The target is a methyltransferase.

Target sequence: MSEPSASSSATAVRSGALALTWTGKRLPLQVLRSAAGQYIGTQDDEGPVSRESVEYFPTHLAAQRALDTHAWTQRAHP

Starting minibinder sequence: SDEEFIKEFVKMFKESLKGVAEDMGKEDEGYSLEELLERQARTWFKAVEEELGEINPELAKELLKKLKENFEELKKELLKEQ

A model of the two together, with the target as the first chain:
């Protein structure tokens, strides 16, 4: 008899919806850099996989705060 | 210098708005270009207020003024043909 312990550990880092939908990869959301600014996205051991946020942020701190507070806009497609 | 910092920050801001507008050329889920540009600008205003506002309030005030002026100008340009 095994019970999932997911309810108490459900605070795991959220994964990228576009990465999952379009590549099948369950990858954690994180702050990444681009020429247009910081963004919220995903990467694997070969590099960036998806850009998840509409917004580009001016600093890593601004992007991380947005990620932590869900103050960002999910892109609809890659 | 403060002048160079403001100039570079405004340049980055403009590039970010153009990036949002370029991305909007694809299908979205009910957002207008104007709404997305306003969200983008608000994100940068908030960052300036939170990260610079207590450390150097005079610089933050000047930078916000420049961002808002440039935003209104660029927003009109992007909405005109996008």
């Amino acid at each position: 008899m095994s019970e999932p312990s997911a309810s108490s550990s459900a605070t795991a880092v959220r994964s990228g919806a576009l990465a999952l939908t379009w590549t099948g990869k369950r990858l954690p959301l994180q702050v990444l850099r681009s020429a247009a600014g910081q963004y919220i996205g995903t990467q694997d051991d070969e590099g960036p996989v998806s850009r998840e946020s509409v917004e580009y942020f001016p600093t890593h701190l601004a992007a991380q705060r947005a990620l932590d507070t869900h103050a960002w806009t999910q892109r609809a497609h890659p | 210098s403060d002048e160079e910092f403001i100039k570079e920050f405004v340049k980055m801001f403009k590039e970010s708005l153009k990036g949002v507008a370029e991305d909007m050329g694809k299908e979205d889920e009910g957002y207008s270009l104007e709404e997305l540009l306003e969200r983008q600008a608000r994100t940068w205003f908030k960052a300036v207020e939170e990260e610079l506002g207590e450390i150097n309030p005079e610089l933050a005030k000047e930078l916000l003024k420049k961002l808002k002026e440039n935003f209104e100008e660029l927003k009109k340009e992007l909405l005109k043909e996008q």

Every structure and binding effect we discuss comes from computation, not from measurement.

## Variant 1: V20L+D23E

We begin in the binder's first helix with V20L+D23E, which is predicted to bind much more weakly than the starting sequence, our first parent. Glutamate 23 keeps the aspartate's salt bridge to target R51 and its hydrogen bond to target Y56. Valine 20 rests against that tyrosine, whereas leucine meets target V54. Binder F9, Q40 and W44 also lose packing against target P58, Y56 and F57, respectively. Perhaps the longer side chains disturb the wider fit.

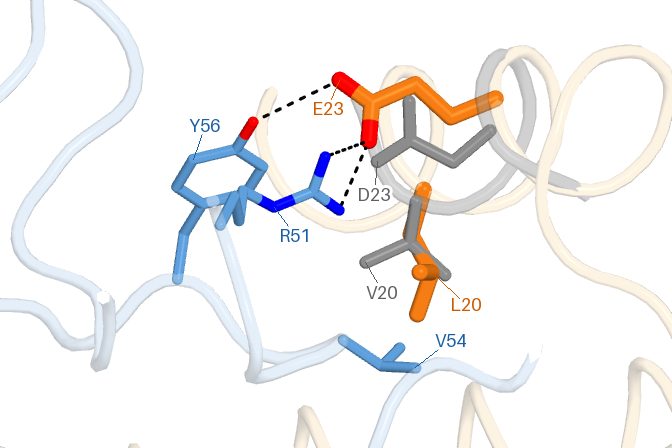
V20L+D23E beside target R51, V54 and Y56, with old side chains in gray, new ones in orange and target residues in blue. Throughout, dashed lines are the polar contacts of just the one model drawn; the text goes by what most predictions agree on, which may be fewer bonds.

## Variant 2: E27D+A47E

Next, E27D+A47E changes a binder loop and the second helix, and the variant is predicted to bind more weakly than the parent sequence. Either acid at position 27 only grazes target H77. Glutamate 47 keeps alanine's contact with target P58, reaches A62 and forms a salt bridge with R65. But binder E50 loses its own bridge to that arginine, and binder E51 lets go of target T59. The new charge pair seems to come at its neighbors' expense.

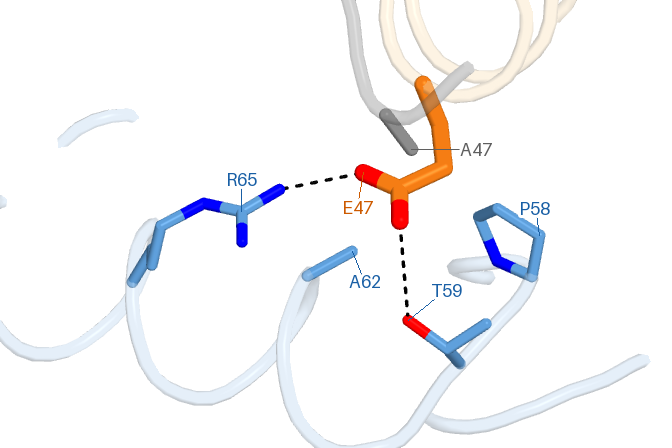
A47E with target P58, T59, A62 and R65.

## Variant 3: A47N+E51H

With A47N+E51H, both in the second helix, the design is expected to bind far more weakly. Asparagine 47 still touches target P58, so the visible change is at 51. There, glutamate lies along target T59 and L61, hydrogen bonding to T59 and the backbone of A62. Histidine trades all this for packing and a hydrogen bond with target R65. That looks like a poor exchange, although the asparagine may contribute too.

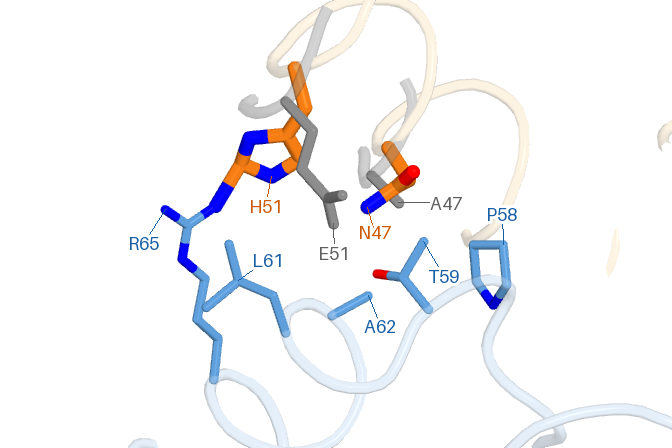
A47N+E51H among target P58, T59, L61, A62 and R65.

## Variant 4: K18R+R39K

Now we swap basic residues in the first and second helices. K18R+R39K is predicted to bind more tightly, and it becomes the parent sequence. Position 18 has no lasting contact with the target before or after. At 39, arginine's hydrogen bond to target T73 gives way to lysine lying against target E55, while binder E29 gains a hydrogen bond to the backbone of target A76. Lysine may suit that acidic neighbor, but we cannot divide the credit between the substitutions.

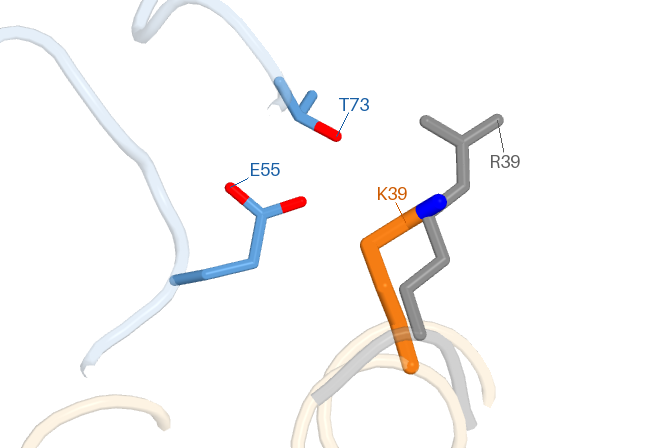
R39K with target E55 and T73.

## Variant 5: A47Q+E51L

On this new parent, A47Q+E51L is computed to bind much more weakly. Glutamine 47 touches target A62 as well as P58. Leucine 51, however, cannot make glutamate's side-chain hydrogen bonds to target T59 and the A62 backbone, and it finds no stable contact in their place. The parent's salt bridge between binder E27 and target R75 also disappears. A plausible reading is that the site around target T59 prefers a well-placed carboxylate to a hydrophobic group.

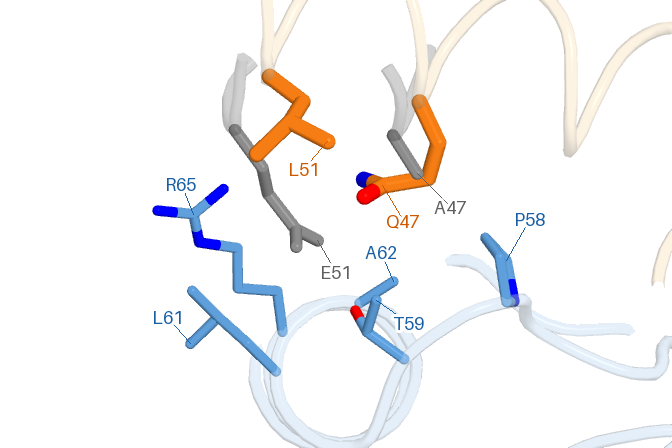
A47Q+E51L near target P58, T59, L61, A62 and R65.

## Variant 6: F9V+V20L

Back in the first helix, F9V+V20L gives a variant predicted to bind far more weakly. Phenylalanine 9 lies against target P58, as aromatic rings often do with proline, and the shorter valine loses that contact. Leucine 20 gives up target Y56 and only brushes V54. Binder L36 picks up target V54, but binder W44 loses target F57. Both variants containing V20L lose that tryptophan contact, which casts suspicion on the leucine without isolating it.

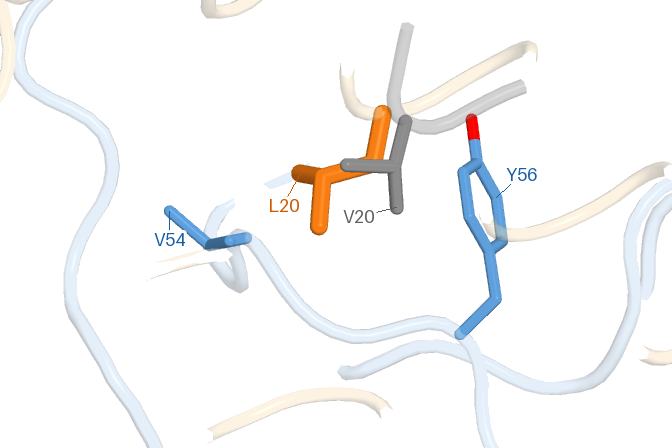
V20L with target V54 and Y56.

## Variant 7: S16Y

A single substitution in the first helix, S16Y, yields a design predicted to bind much more weakly. Serine 16 sits just within reach of target A36 and Y56. Tyrosine presses against Y56 and hydrogen bonds to its backbone, which sounds attractive. Yet binder V20 and D23 both lose their hold on Y56, and D23 loses its salt bridge to target R51. Despite some new packing by the second helix, the large ring appears to crowd this region.

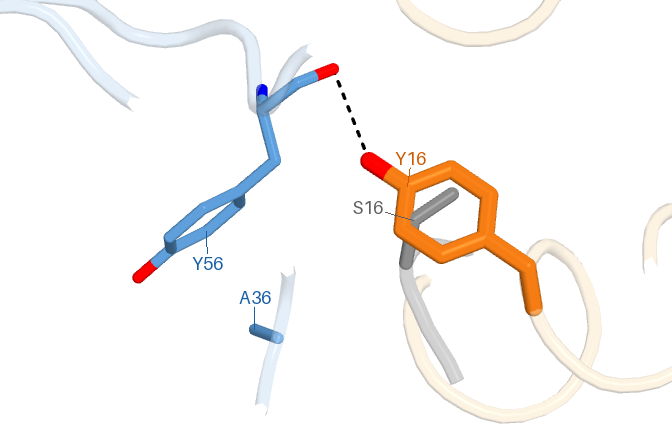
S16Y beside target A36 and Y56.

## Variant 8: E27H

In the binder loop, E27H leaves predicted binding about the same, so we keep the parent sequence. Glutamate 27 forms a salt bridge with target R75 and leans on H77. Histidine retains the H77 contact and replaces the bridge with a hydrogen bond to the backbone of target P78. Either the exchange is even, or neither interaction matters much.

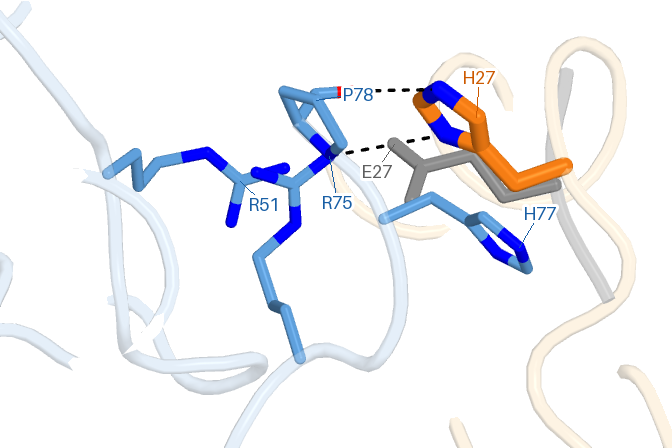
E27H with target R51, R75, H77 and P78.

## Variant 9: E27D

Shortening the same residue with E27D also makes no appreciable difference to predicted binding, and the parent stays. Aspartate holds neither target R75 nor H77, so those contacts seem dispensable. Looking back, this points toward A47E as the costly half of E27D+A47E, although that pair was made on a different parent.

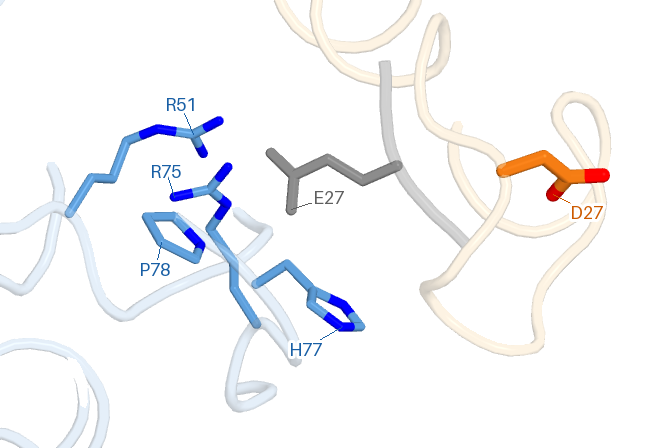
E27D with target R51, R75, H77 and P78.

## Variant 10: S16N

We return to binder position 16 with S16N, which is modelled to bind far more weakly. Asparagine skims target A36 and loses serine's faint contact with Y56. Around it, binder F9 loses target P58, V20 loses target Y56, and D23 loses its bridge to target R51. New contacts from binder K39 and T43 do not compensate. Since both asparagine and tyrosine unsettle the first helix's contacts, we can infer that this position needs to be small.

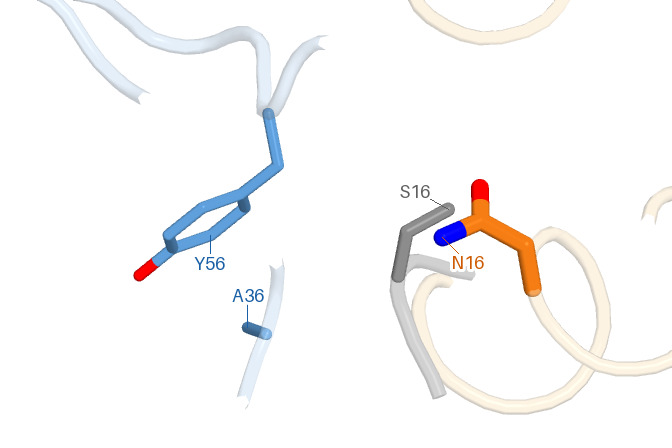
S16N near target A36 and Y56.

## Variant 11: Q40V+W44V

Q40V+W44V puts two valines in the second helix, and the result is expected to bind much more weakly. In the parent sequence, Q40 and W44 both hydrogen bond to the backbone of target Y56, and the tryptophan covers target F57 and P58. Valine's side chain offers no hydrogen bond. V40 meets target E55 and F57, V44 keeps only P58, and the whole binder shifts. The original pair probably helps fix its position on this target loop.

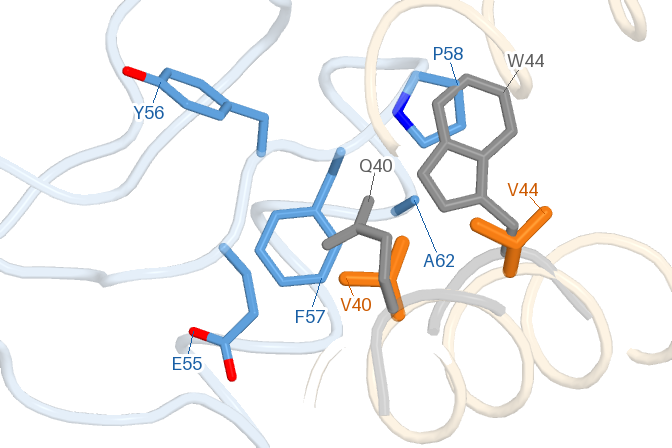
Q40V+W44V with target E55, Y56, F57, P58 and A62, the old binder overlaid on the new pose.

## Variant 12: D28N+Y31F

The loop substitutions D28N+Y31F are predicted to leave binding roughly unchanged, and they are not carried forward. Position 28 loses its glancing contacts with target A76 and H77, and phenylalanine 31 loses tyrosine's contact with target T73. Elsewhere, binder M12 gains target G37 and P58, and binder E15 gains target A36, while V20's packing and D23's hydrogen bond with target Y56 disappear. Gains and losses may simply balance.

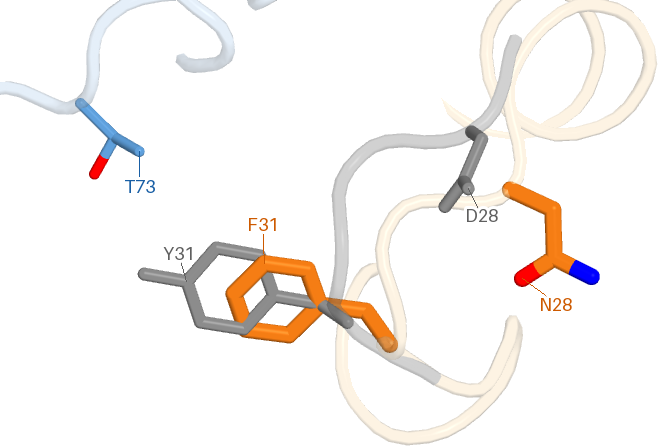
D28N+Y31F with target T73.

## Variant 13: E51F

With E51F alone, the binder is predicted to bind more weakly. Phenylalanine settles nowhere on the target, giving up glutamate's contacts with T59, L61 and the A62 backbone, although binder K39 gains contact with target T73. Here position 51 is isolated, and the result agrees with the histidine and leucine variants: glutamate's reach and ability to accept hydrogen bonds seem more useful than bulk.

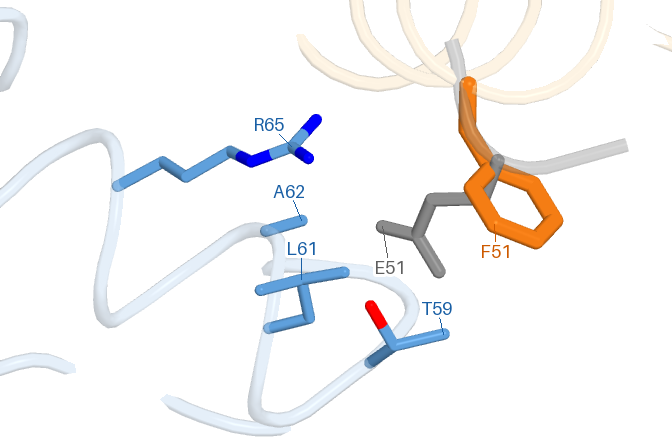
E51F near target T59, L61, A62 and R65.

## Variant 14: Q40N

Q40N shortens a second-helix side chain by one methylene. This variant is predicted to bind more tightly and becomes the parent sequence, retaining K18R+R39K. Asparagine loses glutamine's packing against target Y56 but preserves the hydrogen bond to its backbone. Binder S16, L36 and K39 now settle against target Y56, V54 and T73, respectively, though binder E51 loses its bond to the target A62 backbone. The shorter amide may let the surrounding surfaces come closer.

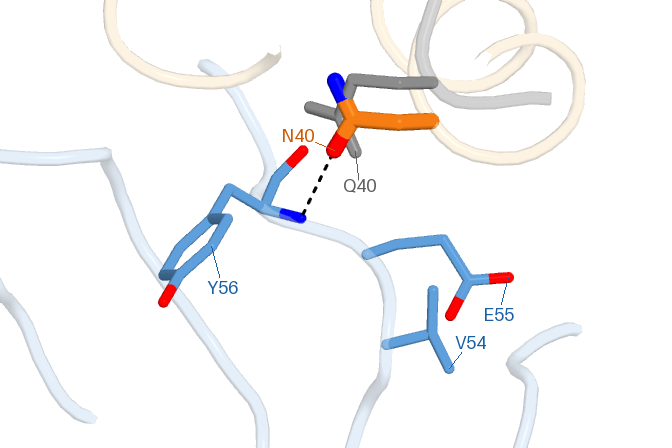
Q40N with target V54, E55 and Y56.

## Variant 15: T43A

One helical turn along, T43A is computed to bind more weakly than the new parent. Threonine 43 nestles against target E55 and F57 and hydrogen bonds to the Y56 backbone. Alanine keeps the packing but has no hydroxyl for the bond. Binder F9, S16 and W44 also lose packing along target residues 56 to 58, despite gains elsewhere. The hydroxyl likely helps hold the binder against this loop.

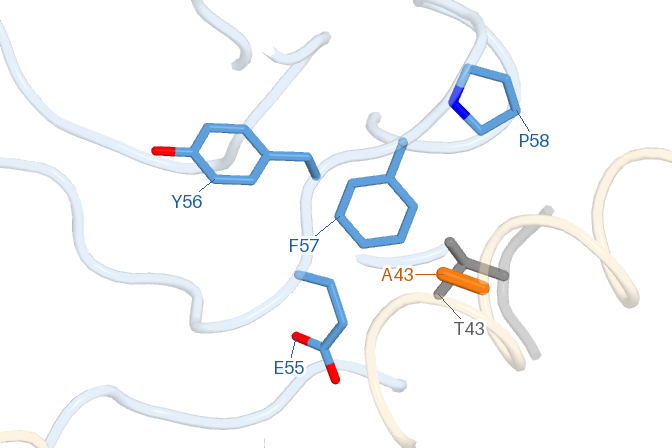
T43A beside target E55, Y56, F57 and P58.

## Variant 16: F9Y+E27A

For F9Y+E27A, predicted binding is about level with the parent sequence, which we keep. Tyrosine 9 rests on target P58 just as phenylalanine does, suggesting that either aromatic ring will serve. In this parent, binder E27 has only a marginal contact with target H77, and so does alanine. Again, position 27 looks tolerant.

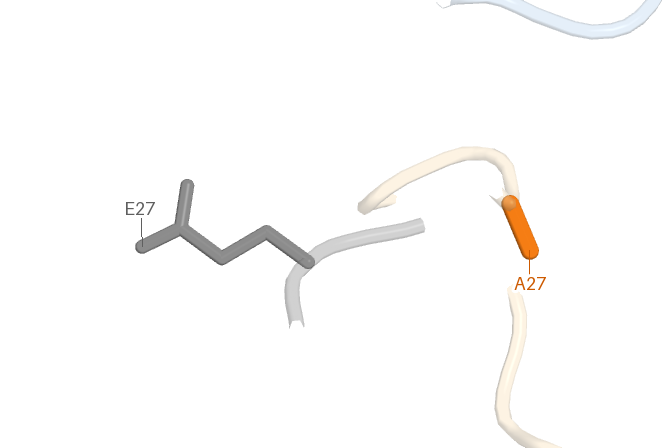
E27A, with the old binder overlaid on the new pose and no target residue close enough to draw.

## Variant 17: D23F+Y31S

D23F+Y31S is predicted to bind about as tightly as the parent sequence and is not adopted. Phenylalanine 23 abandons the salt bridge to target R51 and the hydrogen bond to Y56, lying against target R75 instead. Serine 31 loses target T73, and binder V20 loses target Y56. New contacts from binder M12 and E15 around target A36 may compensate. Even a convincing salt bridge can apparently be replaced.

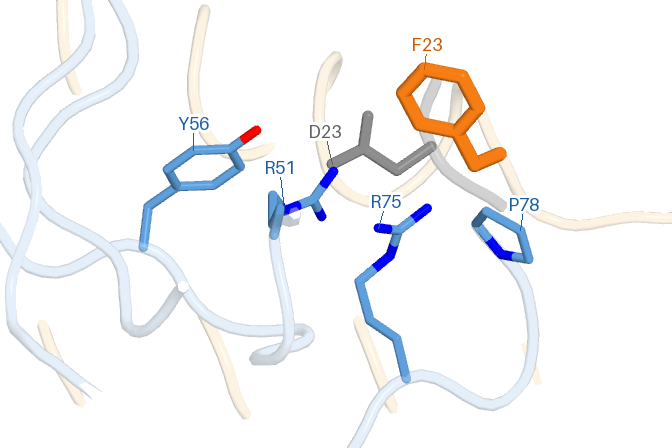
D23F with target R51, Y56, R75 and P78.

## The resulting design

The best design carries K18R+R39K+Q40N. It is predicted to bind much more tightly than the starting sequence, and its interface is modelled with confidence.

Final sequence: SDEEFIKEFVKMFKESLRGVAEDMGKEDEGYSLEELLEKNARTWFKAVEEELGEINPELAKELLKKLKENFEELKKELLKEQ

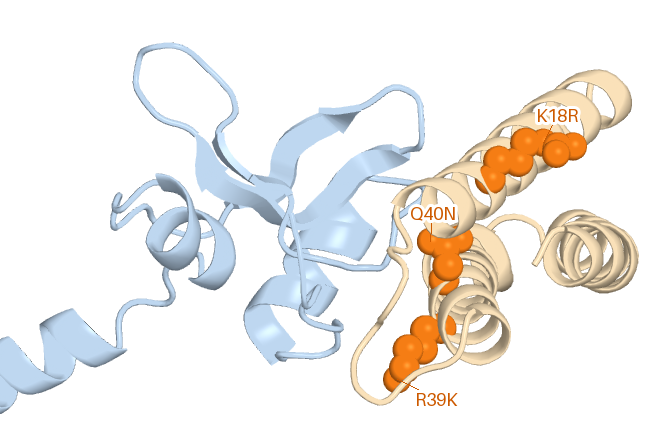
The whole final complex, with the target in pale blue, the binder in pale orange and the K18R+R39K+Q40N side chains as orange spheres.

So what does this target want from a binder? The predictions favor a second helix that grips the target loop from E55 to P58, with side chains that hydrogen bond to the Y56 backbone. That means a short amide at binder position 40, threonine at 43 and tryptophan at 44, whose ring also covers target F57 and P58. Farther along, they favor keeping a small alanine at 47, glutamate at 50 facing target R65, and glutamate at 51 facing target T59 and L61. Arginine 18 and lysine 39 are favored as a pair.

In the first helix, the predictions favor an aromatic ring at 9, a small serine at 16 and probably valine over leucine at 20. Binder position 27 is forgiving, and 23, 28 and 31 tolerate the paired changes tried. The things to avoid, on this computed evidence, are enlarging 16 or, less certainly, 47, replacing glutamate 51 with a hydrophobic residue, and removing the side-chain groups that hydrogen bond to the backbone of target Y56.